# Minibinder variants against a putative PIN family toxin

The starting design was an 80-residue minibinder against a putative PIN family toxin component of a Parapedobacter toxin-antitoxin system. Every structure and binding outcome described here was computed, not measured.

Target sequence: MARSHKKALVIDTNWYISATINRASRRTLYNLLSNPMYTILYCDELIEEYKAVILRDKFKKYIRLQQAKRFIELIIPILSFVKIKSDVRASRDSNDNYLLSLSKDGAADYLITGDPDLLVLKQYGQTKILTMKEFLEI

Starting design: MENEFDNFSLEQLERAIERFAEEVKSGDPDDDTVETAVFSIEAILAHLRAAGADPEALARLKRRFQEVKDLYERMQAEDQ

Backbone model:
């Protein structure tokens, strides 16, 4: 029996940060972003966290900062925007609750993360929470 | 939730290609920026094709994209 509808994914902000710096992580992210069977969700809060982390990292090279800003600007057009409306407080770390809000409000099938505070939940509503390694083994 | 086709459009693809062309002509973009720009355009193309966008319009934009890539390669050769 064939199934034809797309899977909605939320990818943790740290994967975007890693892809900015690391070519192997970037290749992994690119494969997901270019797959037409996936819809990759984002929200304003995800972008703001990306920017905040890049500014707080102790990178001494000015060029890397401008490259990081260019990277995220070029990736956003491939993502699907969700305006978060839910106030989710299921995670111990309040800084991660926007990923759960994004997953809920975007009806995500998967939330892909390495964060133990999210992974401990295993699932949130319809959204399965797993690592990138686990997702790629499906 | 918005329609998947509404999030990807031929106008968006054309703007991405022309932005890439401007960057190639006016700057010296680093290799990682060029790689990401090319990837972004290819991803938008893949999504539009799967969504059933007009094949003739996609073919036209793919030709324009190839022209910009060729320009980049020629300019890189001239700079050595």
């Amino acid at each position: 029996m064939a199934r034809s509808h797309k899977k909605a994914l939320v990818i943790d902000t740290n994967w975007y940060i890693s892809a900015t710096i690391n070519r192997a992580s970037r290749r992994t992210l690119y494969n997901l972003l270019s797959n037409p069977m996936y819809t990759i969700l984002y929200c304003d809060e995800l972008i703001e966290e990306y920017k905040a982390v890049i500014l707080r990292d102790k990178f001494k090279k000015y060029i890397r900062l401008q490259q990081a800003k260019r990277f995220i600007e070029l990736i956003i057009p491939i993502l699907s925007f969700v305006k978060i409306k839910s106030d989710v407080r299921a995670s111990r770390d309040s800084n991660d609750n926007y990923l759960l809000s994004l997953s809920k409000d975007g009806a995500a099938d998967y939330l892909i993360t390495g964060d133990p505070d999210l992974l401990v939940l295993k699932q949130y509503g319809q959204t399965k929470i797993l690592t990138m390694k686990e997702f790629l083994e499906i | 939730m918005e329609n998947e086709f509404d999030n990807f459009s031929l106008e968006q693809l054309e703007r991405a290609i022309e932005r890439f062309a401007e960057e190639v002509k006016s700057g010296d973009p680093d290799d990682d920026t060029v790689e990401t720009a090319v990837f972004s355009i290819e991803a938008i193309l893949a999504h539009l094709r799967a969504a059933g966008a007009d094949p003739e319009a996609l073919a036209r934009l793919k030709r324009r994209f190839q022209e910009v890539k060729d320009l980049y390669e020629r300019m890189q050769a001239e700079d050595q």

The binder sat mainly on its second helix. At one end, D32 and E35 formed salt bridges with target R26, and E35 also paired with target R23. Further along, binder T36, A37, F39 and A43 covered a largely hydrophobic patch including target Y30, L74 and I78, while binder H47 and A50 reached target P36. From the first helix, E23 paired with target R70.

## A43V

Binder A43, in the second helix, lay against target S34 and I78. Replacing it with valine was predicted to destabilize the complex severely. Valine kept those neighbors and also reached target L33, but its branched side chain probably crowded a tight spot. The starting design remained the current lead.

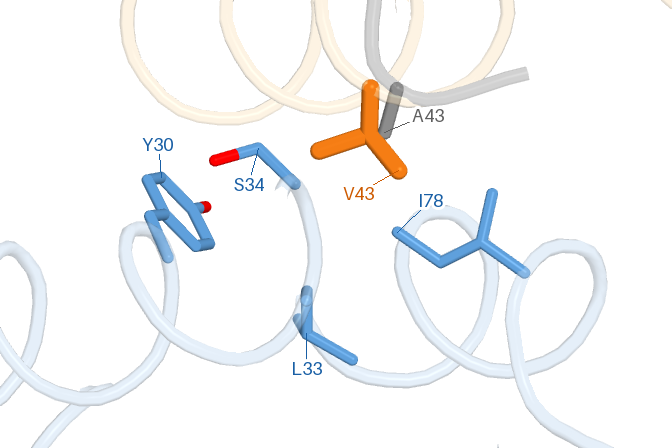
A43V beside target Y30, L33, S34 and I78, with the old side chain gray, the new one orange and target residues blue. Dashes in these pictures mark polar contacts in a single prediction; the text counts only contacts that most of the models share.

## N7Y, F8I and H47F

In the binder's N-terminal loop, N7 grazed target S80 and F8 rested on target I78. H47, in the second helix, hydrogen-bonded to the backbone of target L33 and touched P36. The variant combining N7Y, F8I and H47F was expected to be a far weaker binder and was dropped. No reliable pose emerged. Phenylalanine cannot supply histidine's hydrogen bond, though any of the changes could have been responsible.

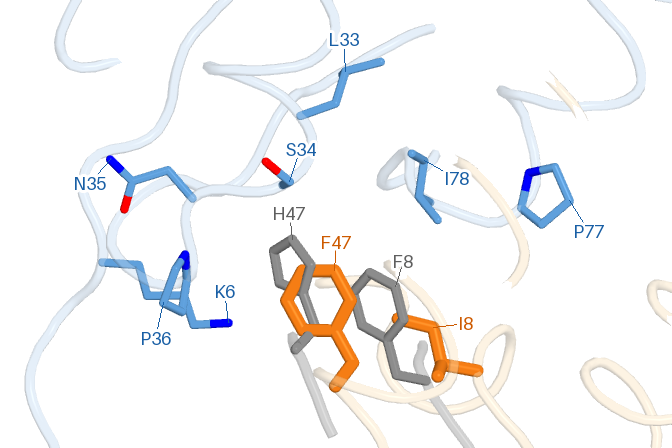
H47F and F8I with target L33, S34, P36 and I78.

## E4D, F8I and E35R

Binder E4 had no lasting target contact, F8 touched target I78, and E35 paired with target R23 and R26 beside Y30. Together, E4D, F8I and E35R were predicted to be very harmful and were discarded. The binder could not be placed with confidence. An arginine facing target arginines suggested charge repulsion, but its effect was not isolated.

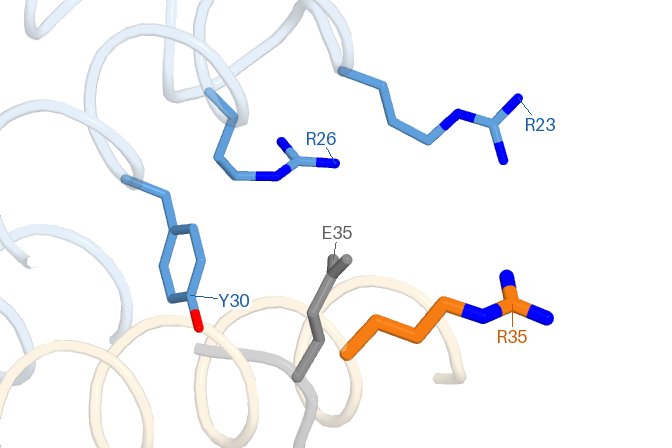
E35R with target R23, R26 and Y30.

## F8Y

Here binder F8, the loop residue on target I78, became tyrosine. The change was predicted to be harmless but no improvement, so it was not kept. Y8 still lay on I78 and hydrogen-bonded to its backbone, while binder Q12 lost its bond to the backbone of target P77. The gain and loss may have canceled.

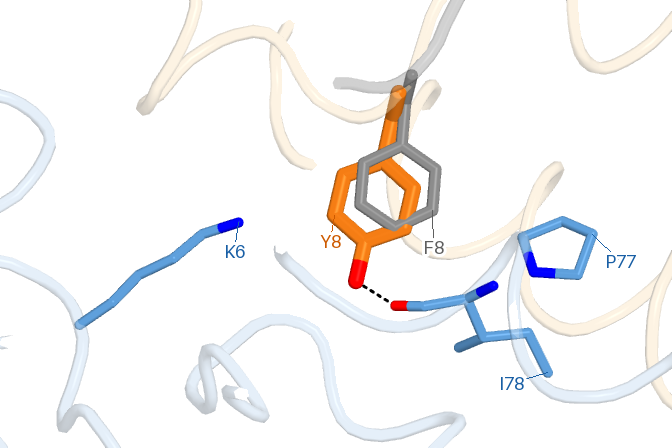
F8Y near target K6, P77 and I78.

## M1Q and N7P

Both changes fell in the binder's N-terminal loop, where M1 had no steady partner and N7 only brushed target S80. This variant was expected to be a stronger binder and became the current lead. Q1 stayed free, and P7 lightly touched target P77, L79 and S80. Such faint contacts explained little. Proline may have stiffened the loop, but neither change was tested alone.

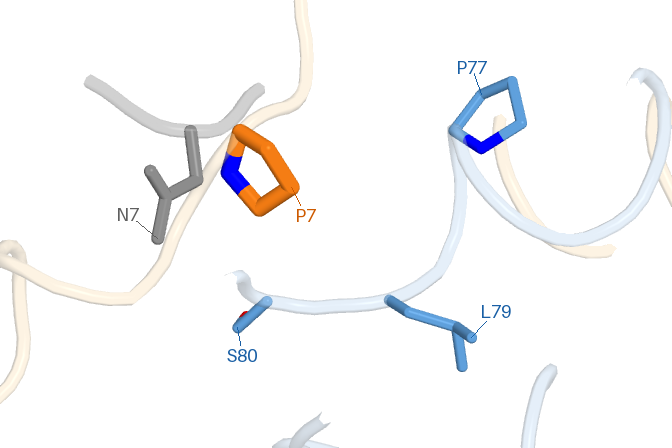
N7P near target P77, L79 and S80.

## Q12L

Binder Q12, in the first helix, hydrogen-bonded to the backbone of target P77. With leucine there, the predicted stability of the complex was essentially unchanged, and the current lead stood. L12 leaned against P77 instead, suggesting that nonpolar contact could replace the hydrogen bond.

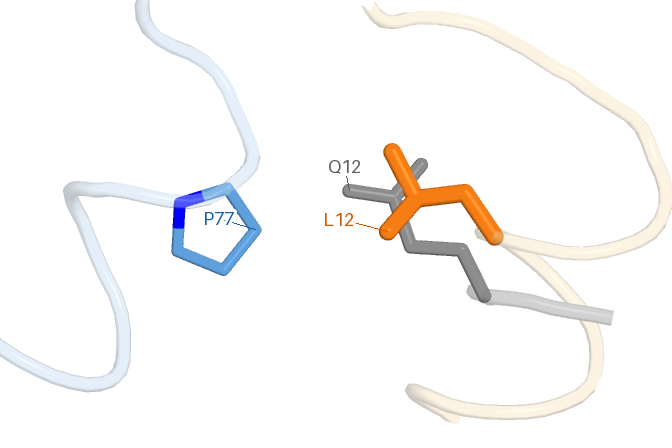
Q12L beside target P77.

## D30A

D30, in the loop before the binder's second helix, touched target Q67 and hydrogen-bonded to it. Alanine was predicted to destabilize the complex and was not adopted. A30 still reached Q67 but could not form the side-chain bond. Losing that polar contact, along with some neighboring packing on target R23 and R26, was a plausible cause.

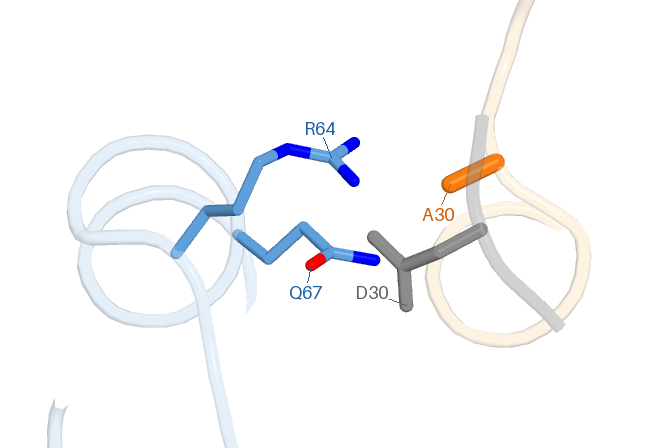
D30A near target R64 and Q67.

## A43G

This change removed the methyl group that binder A43 held against target S34 and I78. The result was expected to be a much weaker binder, so alanine stayed. G43 hardly reached either residue, and glycine also tends to loosen helices. Taken with A43V, this suggested a space that suited alanine, with little tolerance for more or less bulk.

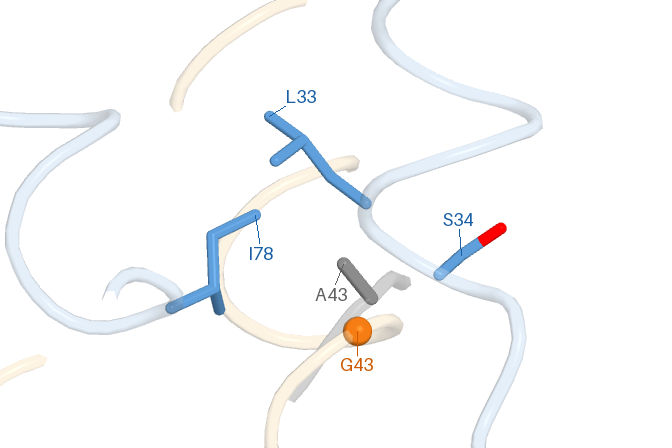
A43G with target L33, S34 and I78.

## Q12Y

Tyrosine was tried in place of binder Q12, the hydrogen-bond partner of the target P77 backbone. It was predicted to be neither helpful nor harmful and was left out. Like leucine, Y12 rested on P77 without the bond, so this position appeared tolerant.

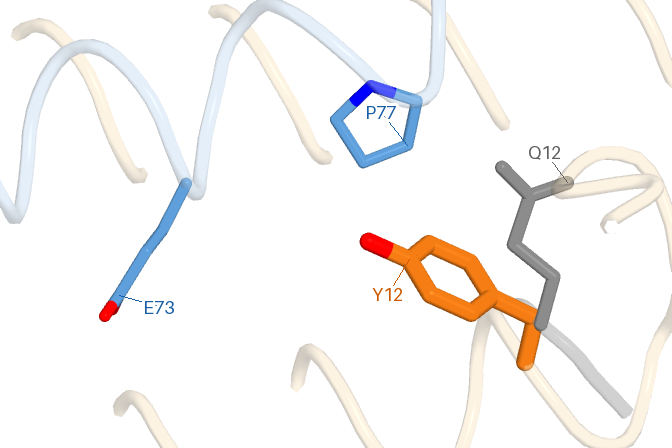
Q12Y near target E73 and P77.

## R19Y, A37I and E42F

R19, in the binder's first helix, formed a salt bridge with target E73 while lying against the like-charged R70. In the second helix, A37 touched target L74 and E42 hydrogen-bonded to target Y30. Making all three changes left predicted binding about the same, and none was kept. Y19 and I37 both contacted L74, whereas F42 found no steady partner. Added hydrophobic contact and relief of repulsion may have offset the lost polar bonds.

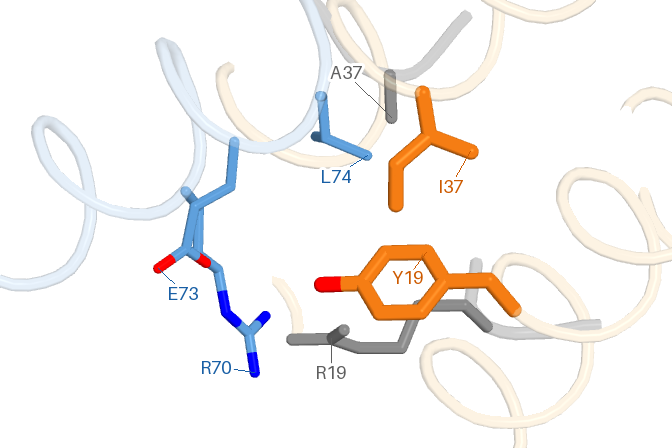
R19Y and A37I with target R70, E73 and L74.

## E2Q

Binder E2, in the N-terminal loop, made no persistent target contact. Changing it to glutamine was predicted to be neutral, and the current lead was retained. Q2 also stayed clear of the target, which probably explained why the charge mattered so little.

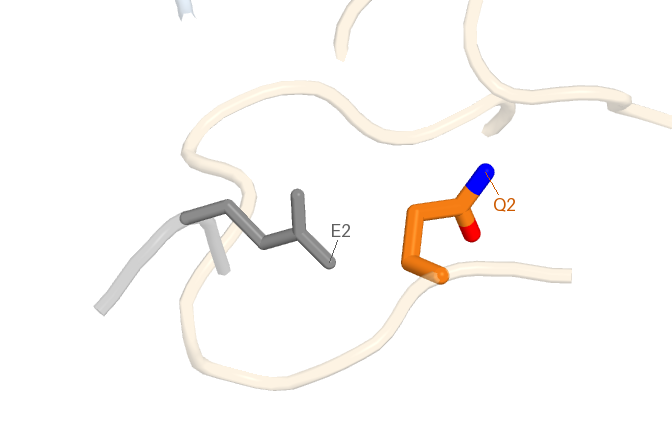
E2Q, with the old binder laid onto the new pose and no target residue close enough to draw.

## R19W, D32T and H47Y

Binder R19 contacted target R70 and E73, D32 formed a salt bridge with target R26, and H47 bonded to the target L33 backbone beside S34 and P36. A large destabilization was predicted for R19W, D32T and H47Y together, and they were set aside. The variant had no dependable pose. Removing the acid or enlarging the rings could have disturbed both ends of the interface, but the causes could not be separated.

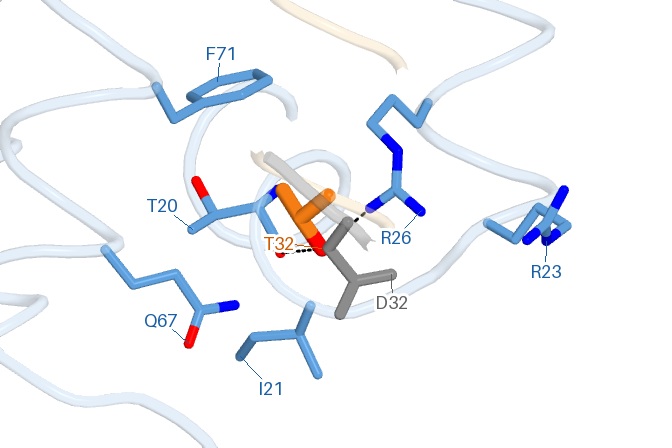
D32T with target R23, R26, Q67 and F71.

## F5Y

F5, in the binder's N-terminal loop, lay on target L41 and made a backbone hydrogen bond to target S80. Tyrosine was predicted to be helpful, and this variant became the current lead. Y5 had no steady target contact, while binder S40 gained a hydrogen bond to target Y30. The local contacts did not explain the improvement, though releasing the loop may have let the second helix settle differently.

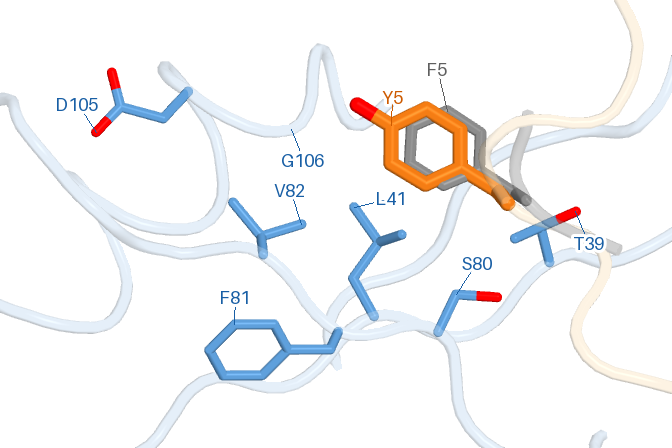
F5Y near target T39, L41, S80 and V82.

## R19L, D28E and A43V

Binder R19 touched target R70 and E73, loop residue D28 had no regular partner, and A43 sat against target S34 and I78. With R19L, D28E and A43V, the design was expected to be a far weaker binder, and the current lead stood. Neither L19 nor E28 held a target contact, and V43 again reached target L33. Valine was the main suspect, given its predicted harm alone, although losing the E73 salt bridge may have contributed.

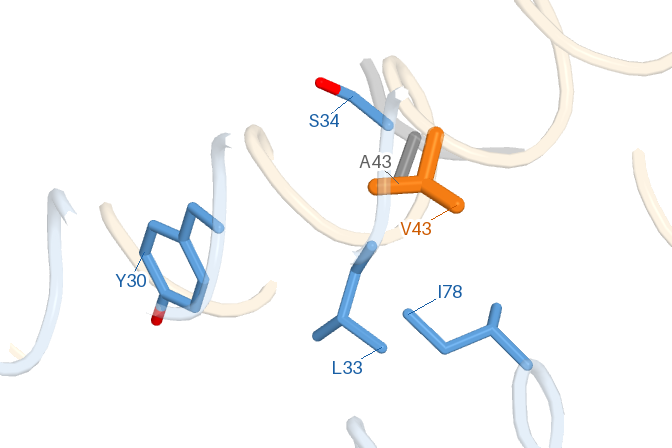
A43V with target Y30, L33, S34 and I78.

## P7K and D32Q

Binder P7 skimmed target P77, L79 and S80, while D32 formed its salt bridge with target R26. The paired changes were predicted to be very harmful and were not carried forward. K7 hydrogen-bonded to the backbones of target P77 and L79, and Q32 to that of target T20. However, the salt bridge disappeared, and binder E35 and T36 also lost contacts with R26. A weaker hold on that arginine or a looser loop may have outweighed the new bonds.

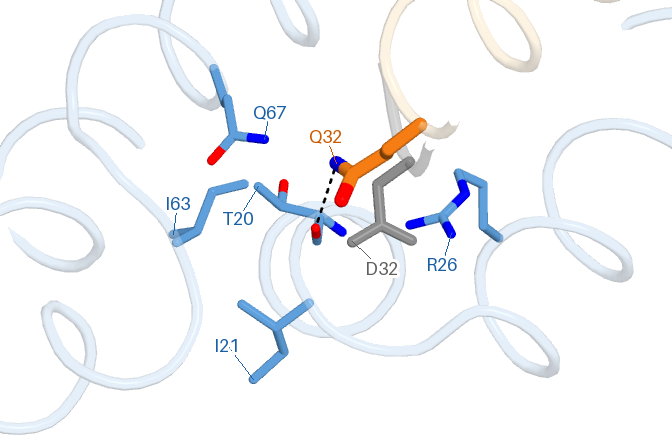
D32Q with target T20, R26 and Q67.

## D28E, F39L and S40T

Binder D28 lacked a steady target contact. In the second helix, F39 lay against target R26, R27 and Y30, and S40 hydrogen-bonded to target Y30 and the L74 backbone. These changes together were predicted to stabilize the complex and were all kept. E28 remained free, L39 touched R26 and Y30, and T40 kept the Y30 bond while trading L74 for target I78. Binder I44 also reached I78, and binder D30 and D32 gained hydrogen bonds to target Q67. The helix may have seated better, but no single change could be credited.

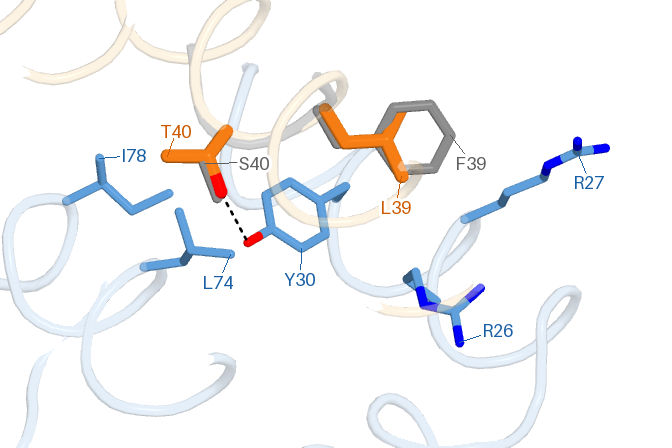
S40T and F39L with target R26, R27, Y30, L74 and I78.

## The final design and what the target favors

The best design carried M1Q, F5Y, N7P, D28E, F39L and S40T. It had a confidently modelled interface and was expected to be a far stronger binder than the start.

Final design: QENEYDPFSLEQLERAIERFAEEVKSGEPDDDTVETAVLTIEAILAHLRAAGADPEALARLKRRFQEVKDLYERMQAEDQ

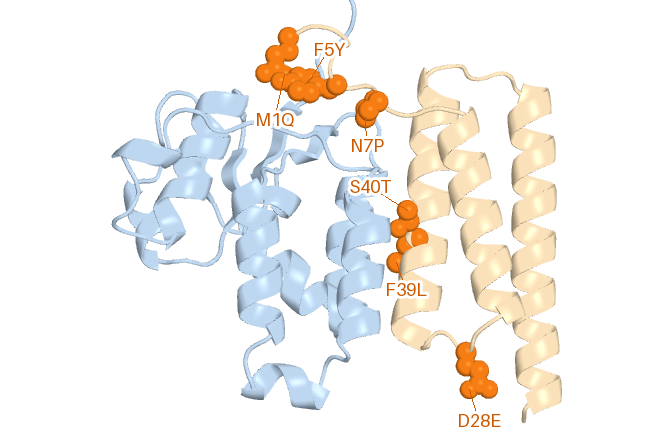
The final complex, with the target pale blue, the binder pale orange and side chains that differ from the start as orange spheres.

The predictions favored acidic binder residues facing the target's arginines: D32 at R26, E35 at R23, R26 and R27, and E23 at R70. They also favored a hydrogen-bonding side chain at binder position 30, beside target Q67. Modest side chains at binder T36, A37, L39, T40 and I44 covered the patch around target Y30, F71, L74 and I78. Binder position 43 had a clear size preference, with alanine far ahead of glycine or valine.

At the edges, the favored designs kept an aromatic ring at binder position 8 on target I78, and binder H47 bonded to the target L33 backbone. Binder positions 2 and 12 tolerated the changes tried. The predictions argued against resizing A43 or trimming D30 to alanine. They also cautioned against F8I, larger rings at position 47 and removing the acids at 32 or 35, although those changes were only tested in combinations.